The site on this D-Ala-D-Ala dipeptidase from the Patescibacteria group posed a problem of mixed chemistry: leucines and phenylalanines lay among charged and amide side chains, so a binder had to cover greasy surface without stranding polar groups. All structures here were modelled, and every effect on binding was computed rather than measured.

Target sequence: MSRKILSYQDLIQIEAGDNQEPLVSLNKIYPNIDCQYEKQDMKSIAGEEIYVRSSVAEKLNKVNLALKKINQDYRLKIVYGYRHPDIQKKYFDKRKKELTLQNPNLSPEQSKGLTHNFVAAPEVAGHVVGGAIDLTITSSQGDLDMGTMIGDFTDSDKIKTFAKNISQAQKENRQLLHDLMLKENFAPFYGEWWHFSYGDKEWAAFYGHQKSLYSILDFKK

Starting minibinder, 84 residues: QRRLSDRDAIQYMILYIMQLKRARSASDRDLLRRFRERLRRRMTPEQERQLREALERSSDPSDDNDPEFAAKLRQLAREFIEES

Modelled complex:
């Protein structure tokens, strides 16, 4: 299977589905999963609760149980889930504006495609449909050493899931997370070791579906 | 080596300028040098002239220190260099 990173053009070809699954509070329904935002951008919308689609929550619970069978001290730590589409659009539009200041004749489609390399366009983003999560494995001794912290972009080569310039122990920890998540049919994003999704366009492209399960929704707690 | 379409040349000119405005380290300057060299190999004389004109207009360093953006700029430059 190819480990490629998909473009805007790859993802926009996927038809958006909507199976109407509810968002659920992961903190409330599975307290054995550690849920702790690293970013504060959702605080006014969701407080301290991380929301995901109900099937995503069920799959995360199965991964957490499988993880505990491997090591009783391990549990999942989720740091981000659903993102309100206004927040995604704000991030996207800010970057688009900066990139397009260099050439006013850049077409709208070129502008979107270029910007998508830096911030996912809302119509193809996974967090805004409730299908994507950012996560790691934690223990009584703290987070497993993955070689970087979640969101540490200081060395872009090290954040790739199968980065070569990390220790063997760090590779094994990433592989453990990857294999457990894929066993529950999450799709990886090979540009970021911590990012997985289900039911979004990234997932549909990874598994060869023509249509996603989820579409953008406007949710506030 | 295949020359860039006018559309692709515009995109890579933007990426080059954005990265130039953020270059701080010797490593950044080396990446920029390699990026510029590959651009010269794949640009028409007119595209090269357009890049020189854009560079004359865009001289100020950026004070945007977003590390995610900077990392992705570097990644795209490296991919372009390796592609060519």
């Amino acid at each position: 299977m190819s480990r490629k990173i998909l473009s805007y053009q790859d993802l926009i070809q996927i038809e958006a589905g909507d199976n109407q699954e509810p968002l659920v509070s992961l903190n409330k329904i599975y307290p054995n999963i550690d849920c702790q935002y690293e970013k504060q951008d959702m605080k006014s919308i969701a407080g301290e609760e991380i929301y995901v689609r109900s099937s995503v929550a069920e799959k995360l619970n199965k991964v957490n149980l499988a993880l505990k069978k491997i090591n009783q001290d391990y549990r999942l730590k989720i740091v981000y889930g659903y993102r309100h589409p206004d927040i995604q659009k704000k991030y996207f539009d800010k970057r688009k504006k900066e990139l397009t200041l260099q050439n006013p004749n850049l077409s709208p489609e070129q502008s979107k495609g270029l910007t998508h390399n830096f911030v996912a366009a809302p119509e193809v983003a996974g967090h805004v449909v409730g299908g994507a999560i950012d996560l790691t494995i934690t223990s009584s001794q703290g987070d497993l050493d993955m070689g970087t912290m979640i969101g540490d972009f200081t060395d872009s080569d090290k954040i790739k899931t199968f980065a070569k310039n990390i220790s063997q122990a760090q590779k094994e920890n990433r592989q453990l997370l990857h294999d457990l998540m894929l066993k529950e049919n999450f799709a990886p994003f090979y540009g970021e070791w911590w990012h997985f999704s289900y039911g979004d366009k990234e997932w549909a492209a990874f598994y060869g579906h023509q249509k996603s399960l989820y579409s953008i929704l406007d949710f506030k707690k | 080596q295949r020359r860039l379409s006018d559309r692709d040349a515009i995109q890579y000119m933007i990426l080059y300028i954005m990265q130039l405005k953020r270059a701080r380290s010797a490593s950044d300057r080396d990446l920029l040098r390699r990026f510029r060299e590959r651009l010269r190999r794949r640009m028409t004389p007119e595209q090269e002239r357009q890049l020189r004109e854009a560079l004359e207009r865009s001289s100020d360093p950026s004070d945007d220190n977003d590390p995610e953006f900077a990392a992705k700029l570097r990644q795209l430059a490296r991919e372009f260099i390796e592609e060519s």

A script chose the swaps, all in the binder, and each candidate was built from and compared with the best design so far.

The first candidate combined K21M, E68D and K72Q, and computed binding fell sharply. In helix 4, E68 had rested against target F153, while K72 had contacted target F118 and hydrogen-bonded to its backbone. K21 in helix 1 had only grazed target Q102. No reliable pose emerged, so disruption of the helix 4 contacts was only a plausible cause.

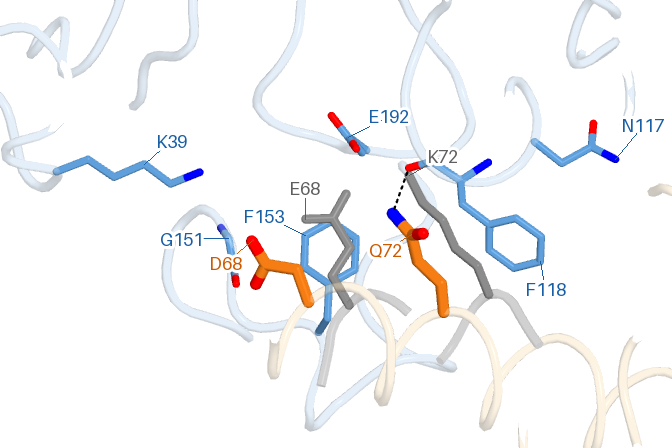
K72Q and E68D near target F118 and F153, with old side chains gray, new ones orange and target residues blue. Only one of the repeated predictions is pictured each time, with dashes for its possible hydrogen bonds; the text follows the consensus of the predictions, so the two can differ.

R7A, F69L and A71G together were predicted to be strongly deleterious. R7 had contacted target Q110, F69 had lain against target R95 and F118, and A71 had met target F153. All three side chains shrank, possibly sacrificing packing, but the complex was too uncertain to show it.

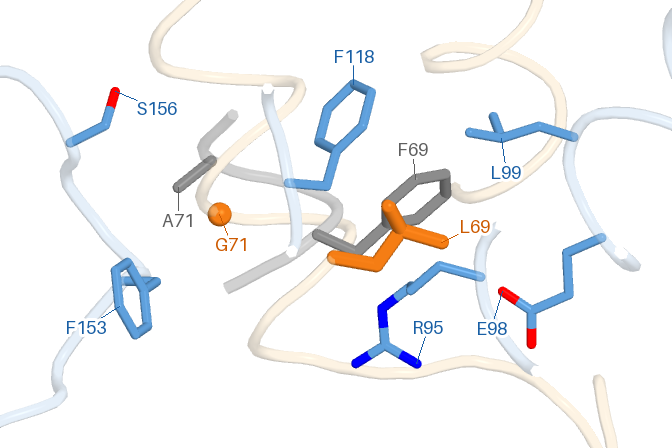
F69L and A71G beside target R95, F118 and F153.

With K21A and E68D, the modelled interface deteriorated badly, leaving no dependable pose. K72 was intact this time. Aspartate's shorter reach toward target F153 might explain both E68D results, although each candidate had also lost K21.

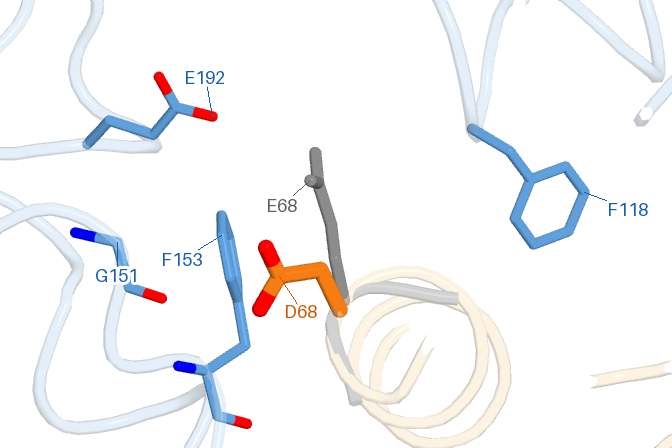
E68D laid onto the earlier design's pose, near target F153 and E192.

Next came A71G and Q75F in helix 4, and computed binding rose greatly, making this the best design so far. G71 only skimmed target F153 and S156, while F75 lay against target K160, as glutamine had. An aromatic ring may have covered the lysine's hydrocarbon stem better, but the contacts did not explain so large a gain, and neither swap was tested alone.

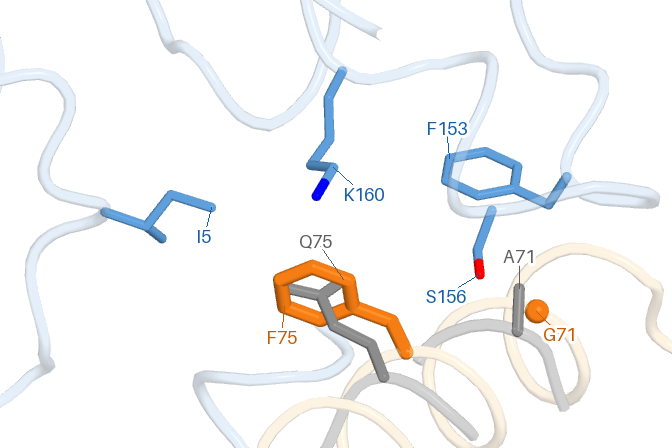
Q75F and A71G with target F153, S156 and K160.

I17R with L76A sent computed binding far down. In helix 1, R17 turned a marginal contact with target Q102 into packing and a hydrogen bond, and Q11 picked up target L114. However, A76 lost the leucine's hold on target N117 and F118, which probably outweighed those additions.

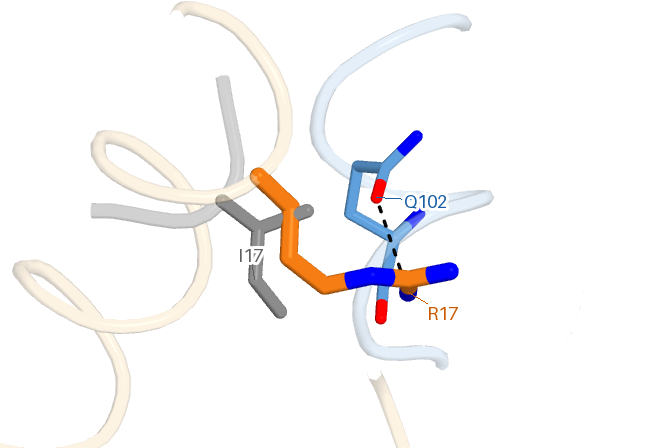
I17R next to target Q102.

The pair L15T and F75R was predicted to be highly deleterious. L15 in helix 1 had covered target L114 and F118, whereas the smaller, more polar threonine scarcely reached the latter. R75 kept contact with target K160 and hydrogen-bonded to the backbone of target G191, but the binder shifted and M18 lost target L99. Reduced nonpolar packing was a likely cause.

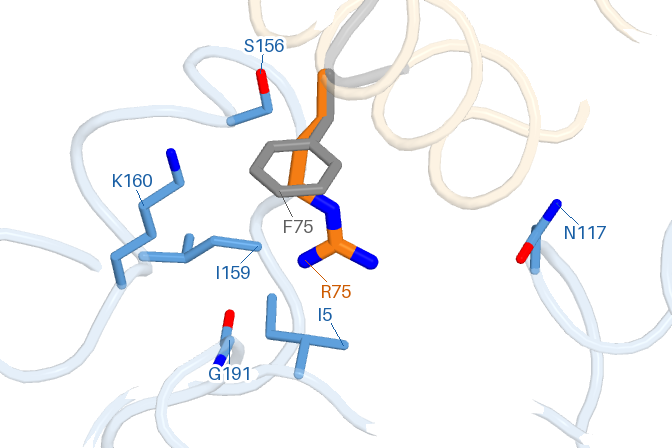
F75R among target I159, K160 and G191.

Swapping in I14S and F69L left computed binding about level, and neither was kept. I14 in helix 1 had nestled among target L99, Q102, N103, L106 and L114; serine instead hydrogen-bonded to target N103. L69 retained target R95 but lost target F118, which M18 now reached. Q11 and R57 gained hydrogen bonds while R7, I10 and L15 lost packing, so the changes apparently cancelled.

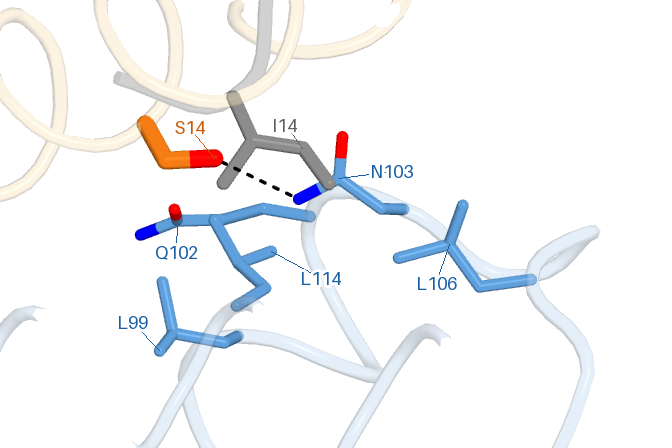
I14S among target L99, N103, L106 and L114.

After E68L and F69E, the modelled interface deteriorated severely, and the binder could not be placed reliably. E68L removed a negative charge near target E192, but F69E put a carboxylate where a ring had met target R95 and F118. Burying that charge may have been costly even beside an arginine.

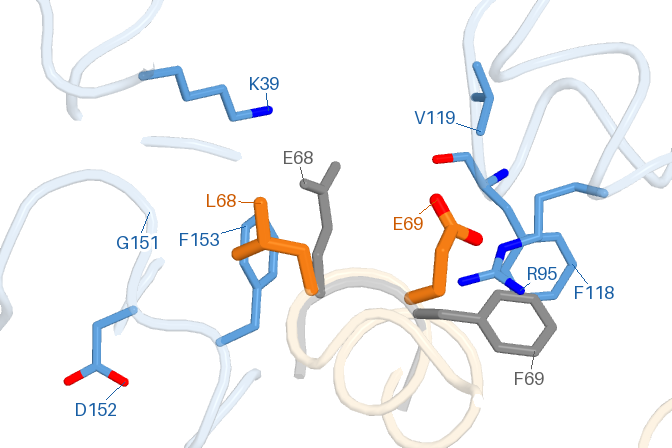
E68L and F69E laid onto the earlier design's pose, near target R95, F118 and F153.

Q11L, I17V and F69L produced a steep drop in computed binding. Q11 and I17 had made only glancing contacts, so suspicion fell on losing the F69 ring beside target F118. Yet F69L had been tolerated alongside I14S, and there was no trustworthy pose to settle the matter.

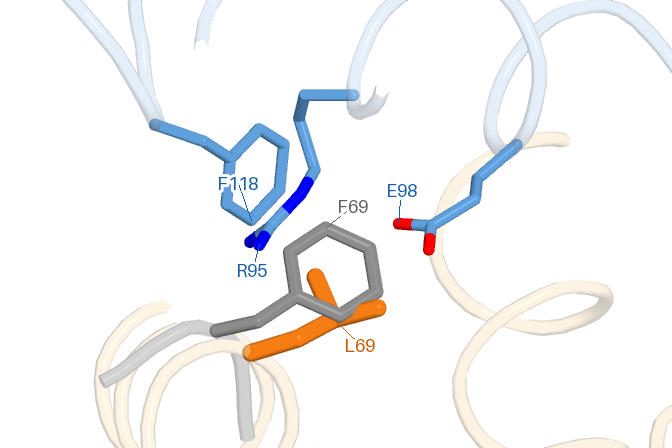
F69L with target R95, E98 and F118.

The helix 4 swaps K72R, L73F and L76F were predicted to be very deleterious. All three original residues had touched target F118, and all three replacements were larger. Crowding around that ring was a reasonable guess, though the new arrangement remained unresolved.

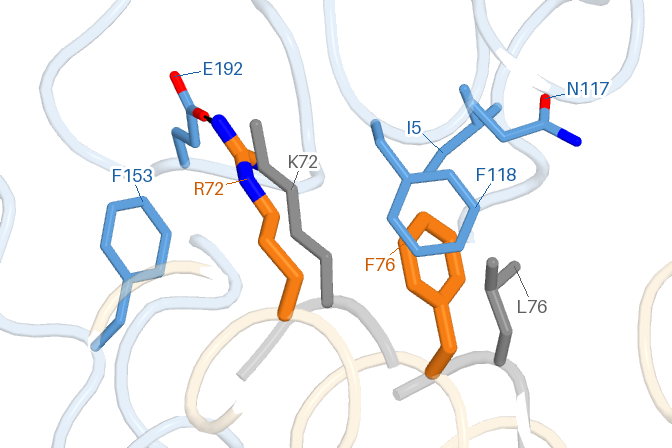
K72R and L76F around target N117, F118 and F153.

When L15V was paired with K72P, computed binding plunged. L15 had contacted target L114 and F118, and K72 had bridged target F118 and F153. No convincing pose was found, but proline lacks both lysine's reach and a backbone NH, so it may have distorted helix 4 as well as removing contacts.

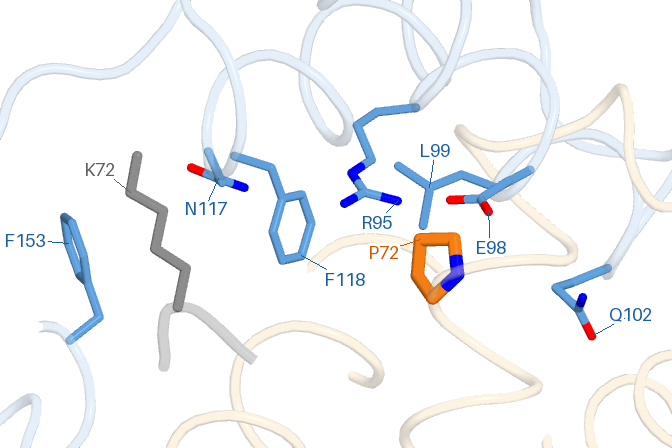
K72P laid onto the earlier design's pose, near target F118 and F153.

R22Q, R74Q and F75Y made the modelled interface much worse. R22 had sat near the like charge of target R95, R74 had been peripheral, and F75 had leaned on target K160. Any relief of repulsion seemed insufficient, and without a credible pose the contacts did not explain the loss.

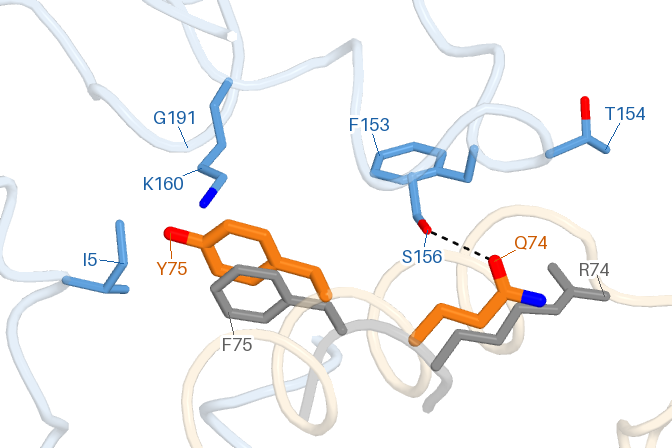
F75Y and R74Q near target T154, S156 and K160.

For L15V with K21V, computed binding went down heavily. V15 lost target L114 and only brushed target F118, while V21 made no lasting contact. Q11 gained packing, but R7, I10 and I14 each lost some. Valine is shorter than leucine and less suited to helices, which may have loosened the fit of helix 1.

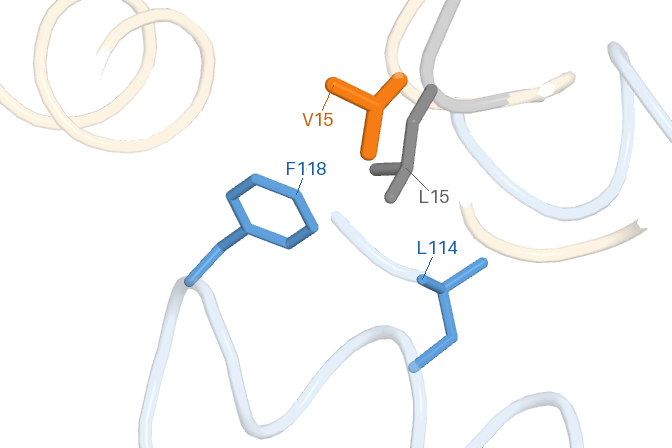
L15V facing target L114 and F118.

The helix 1 combination Q11L, I14S and I17V was predicted to be beneficial and became the best design so far. Where glutamine had hardly made contact, L11 settled against target L114, N117 and F118. S14 traded broad packing for a hydrogen bond to target N103, and V17 engaged target Q102. I10 moved from target N103 to L114, M18 reached target F118, and R57 hydrogen-bonded to the backbone of target Q102, while R7 and L15 gave up some packing. Q11L and I17V had fared badly with F69L, so keeping F69, making room with serine, or both may have mattered.

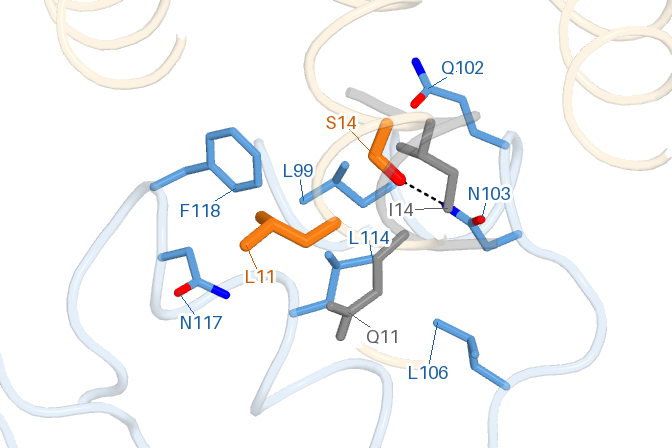
I14S and Q11L with target N103, L114, N117 and F118.

R74Q and E79Q were predicted to be neutral and were not carried forward. Position 74 stayed marginal near target S156, while Q79 lost the glutamate's salt bridge to target K160. That bridge, near the end of helix 4, may have contributed little, unless the two swaps offset each other.

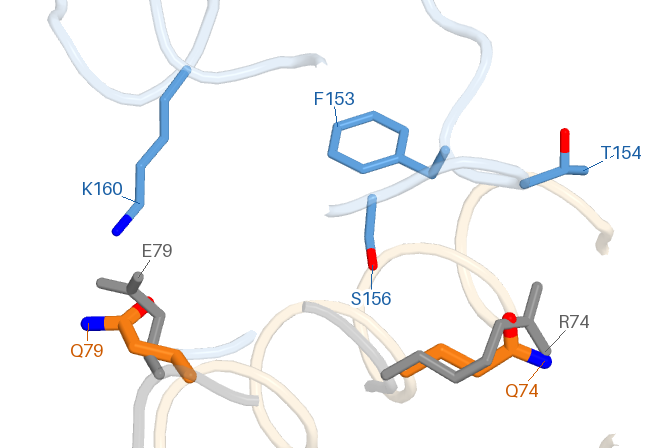
E79Q and R74Q beside target S156 and K160.

With D64R and F75T, computed binding dropped a long way, and no clear pose remained. The loop residue D64 had formed salt bridges with target K94 and R95, and F75 had by then come to rest on target S156 and I159. Arginine probably faced repulsion and threonine offered less nonpolar surface, but their effects could not be separated.

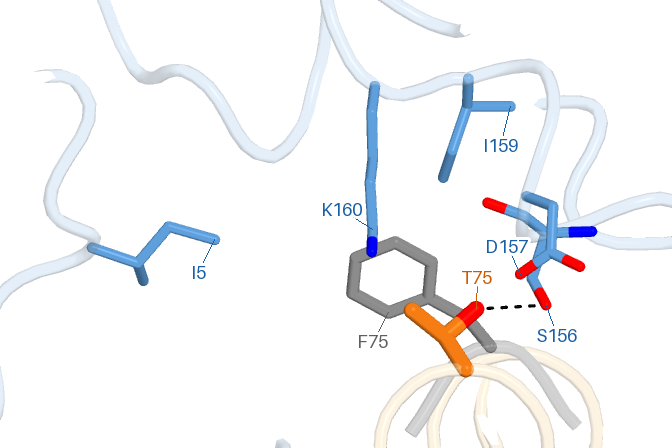
F75T near target S156, I159 and K160.

The best design overall carried Q11L, I14S, I17V, A71G and Q75F, with a confidently modelled interface and predicted binding far above the start.

Final sequence: QRRLSDRDAILYMSLYVMQLKRARSASDRDLLRRFRERLRRRMTPEQERQLREALERSSDPSDDNDPEFAGKLRFLAREFIEES

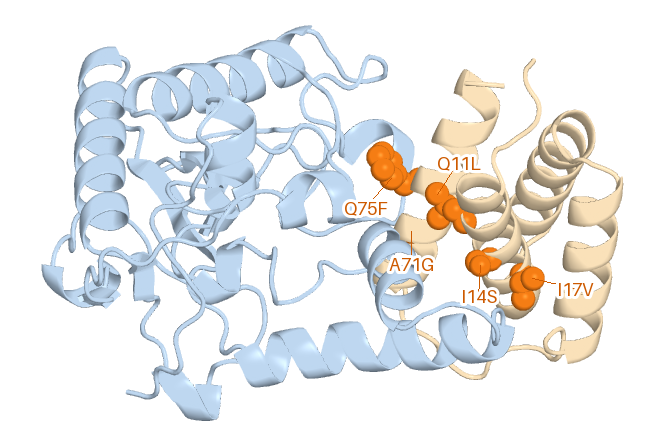
The whole final complex, with the target pale blue, the binder pale orange and side chains that differ from the start as orange spheres.

The predictions favored a binder that surrounded target F118 with nonpolar side chains from two helices: L11, L15 and M18 on helix 1, and F69, L73 and L76 on helix 4. They also favored two combinations, a small polar S14 facing target N103 together with L11 and V17, and an aromatic F75 near target S156 and I159 together with G71. Around this core, the best model had acidic D64 and D66 at the basic patch of target K94 and R95, and the long side chains of E68 and K72 against target F153.

The changes to avoid, all judged only in combination, were shortening L15, E68 or L76, replacing K21 or K72, enlarging several residues around target F118 at once, putting a negative charge at position 69, reversing the charge of D64, and exchanging F75 for something more polar. An added hydrogen bond did not rescue predicted binding in the candidates that gave up L15 or L76.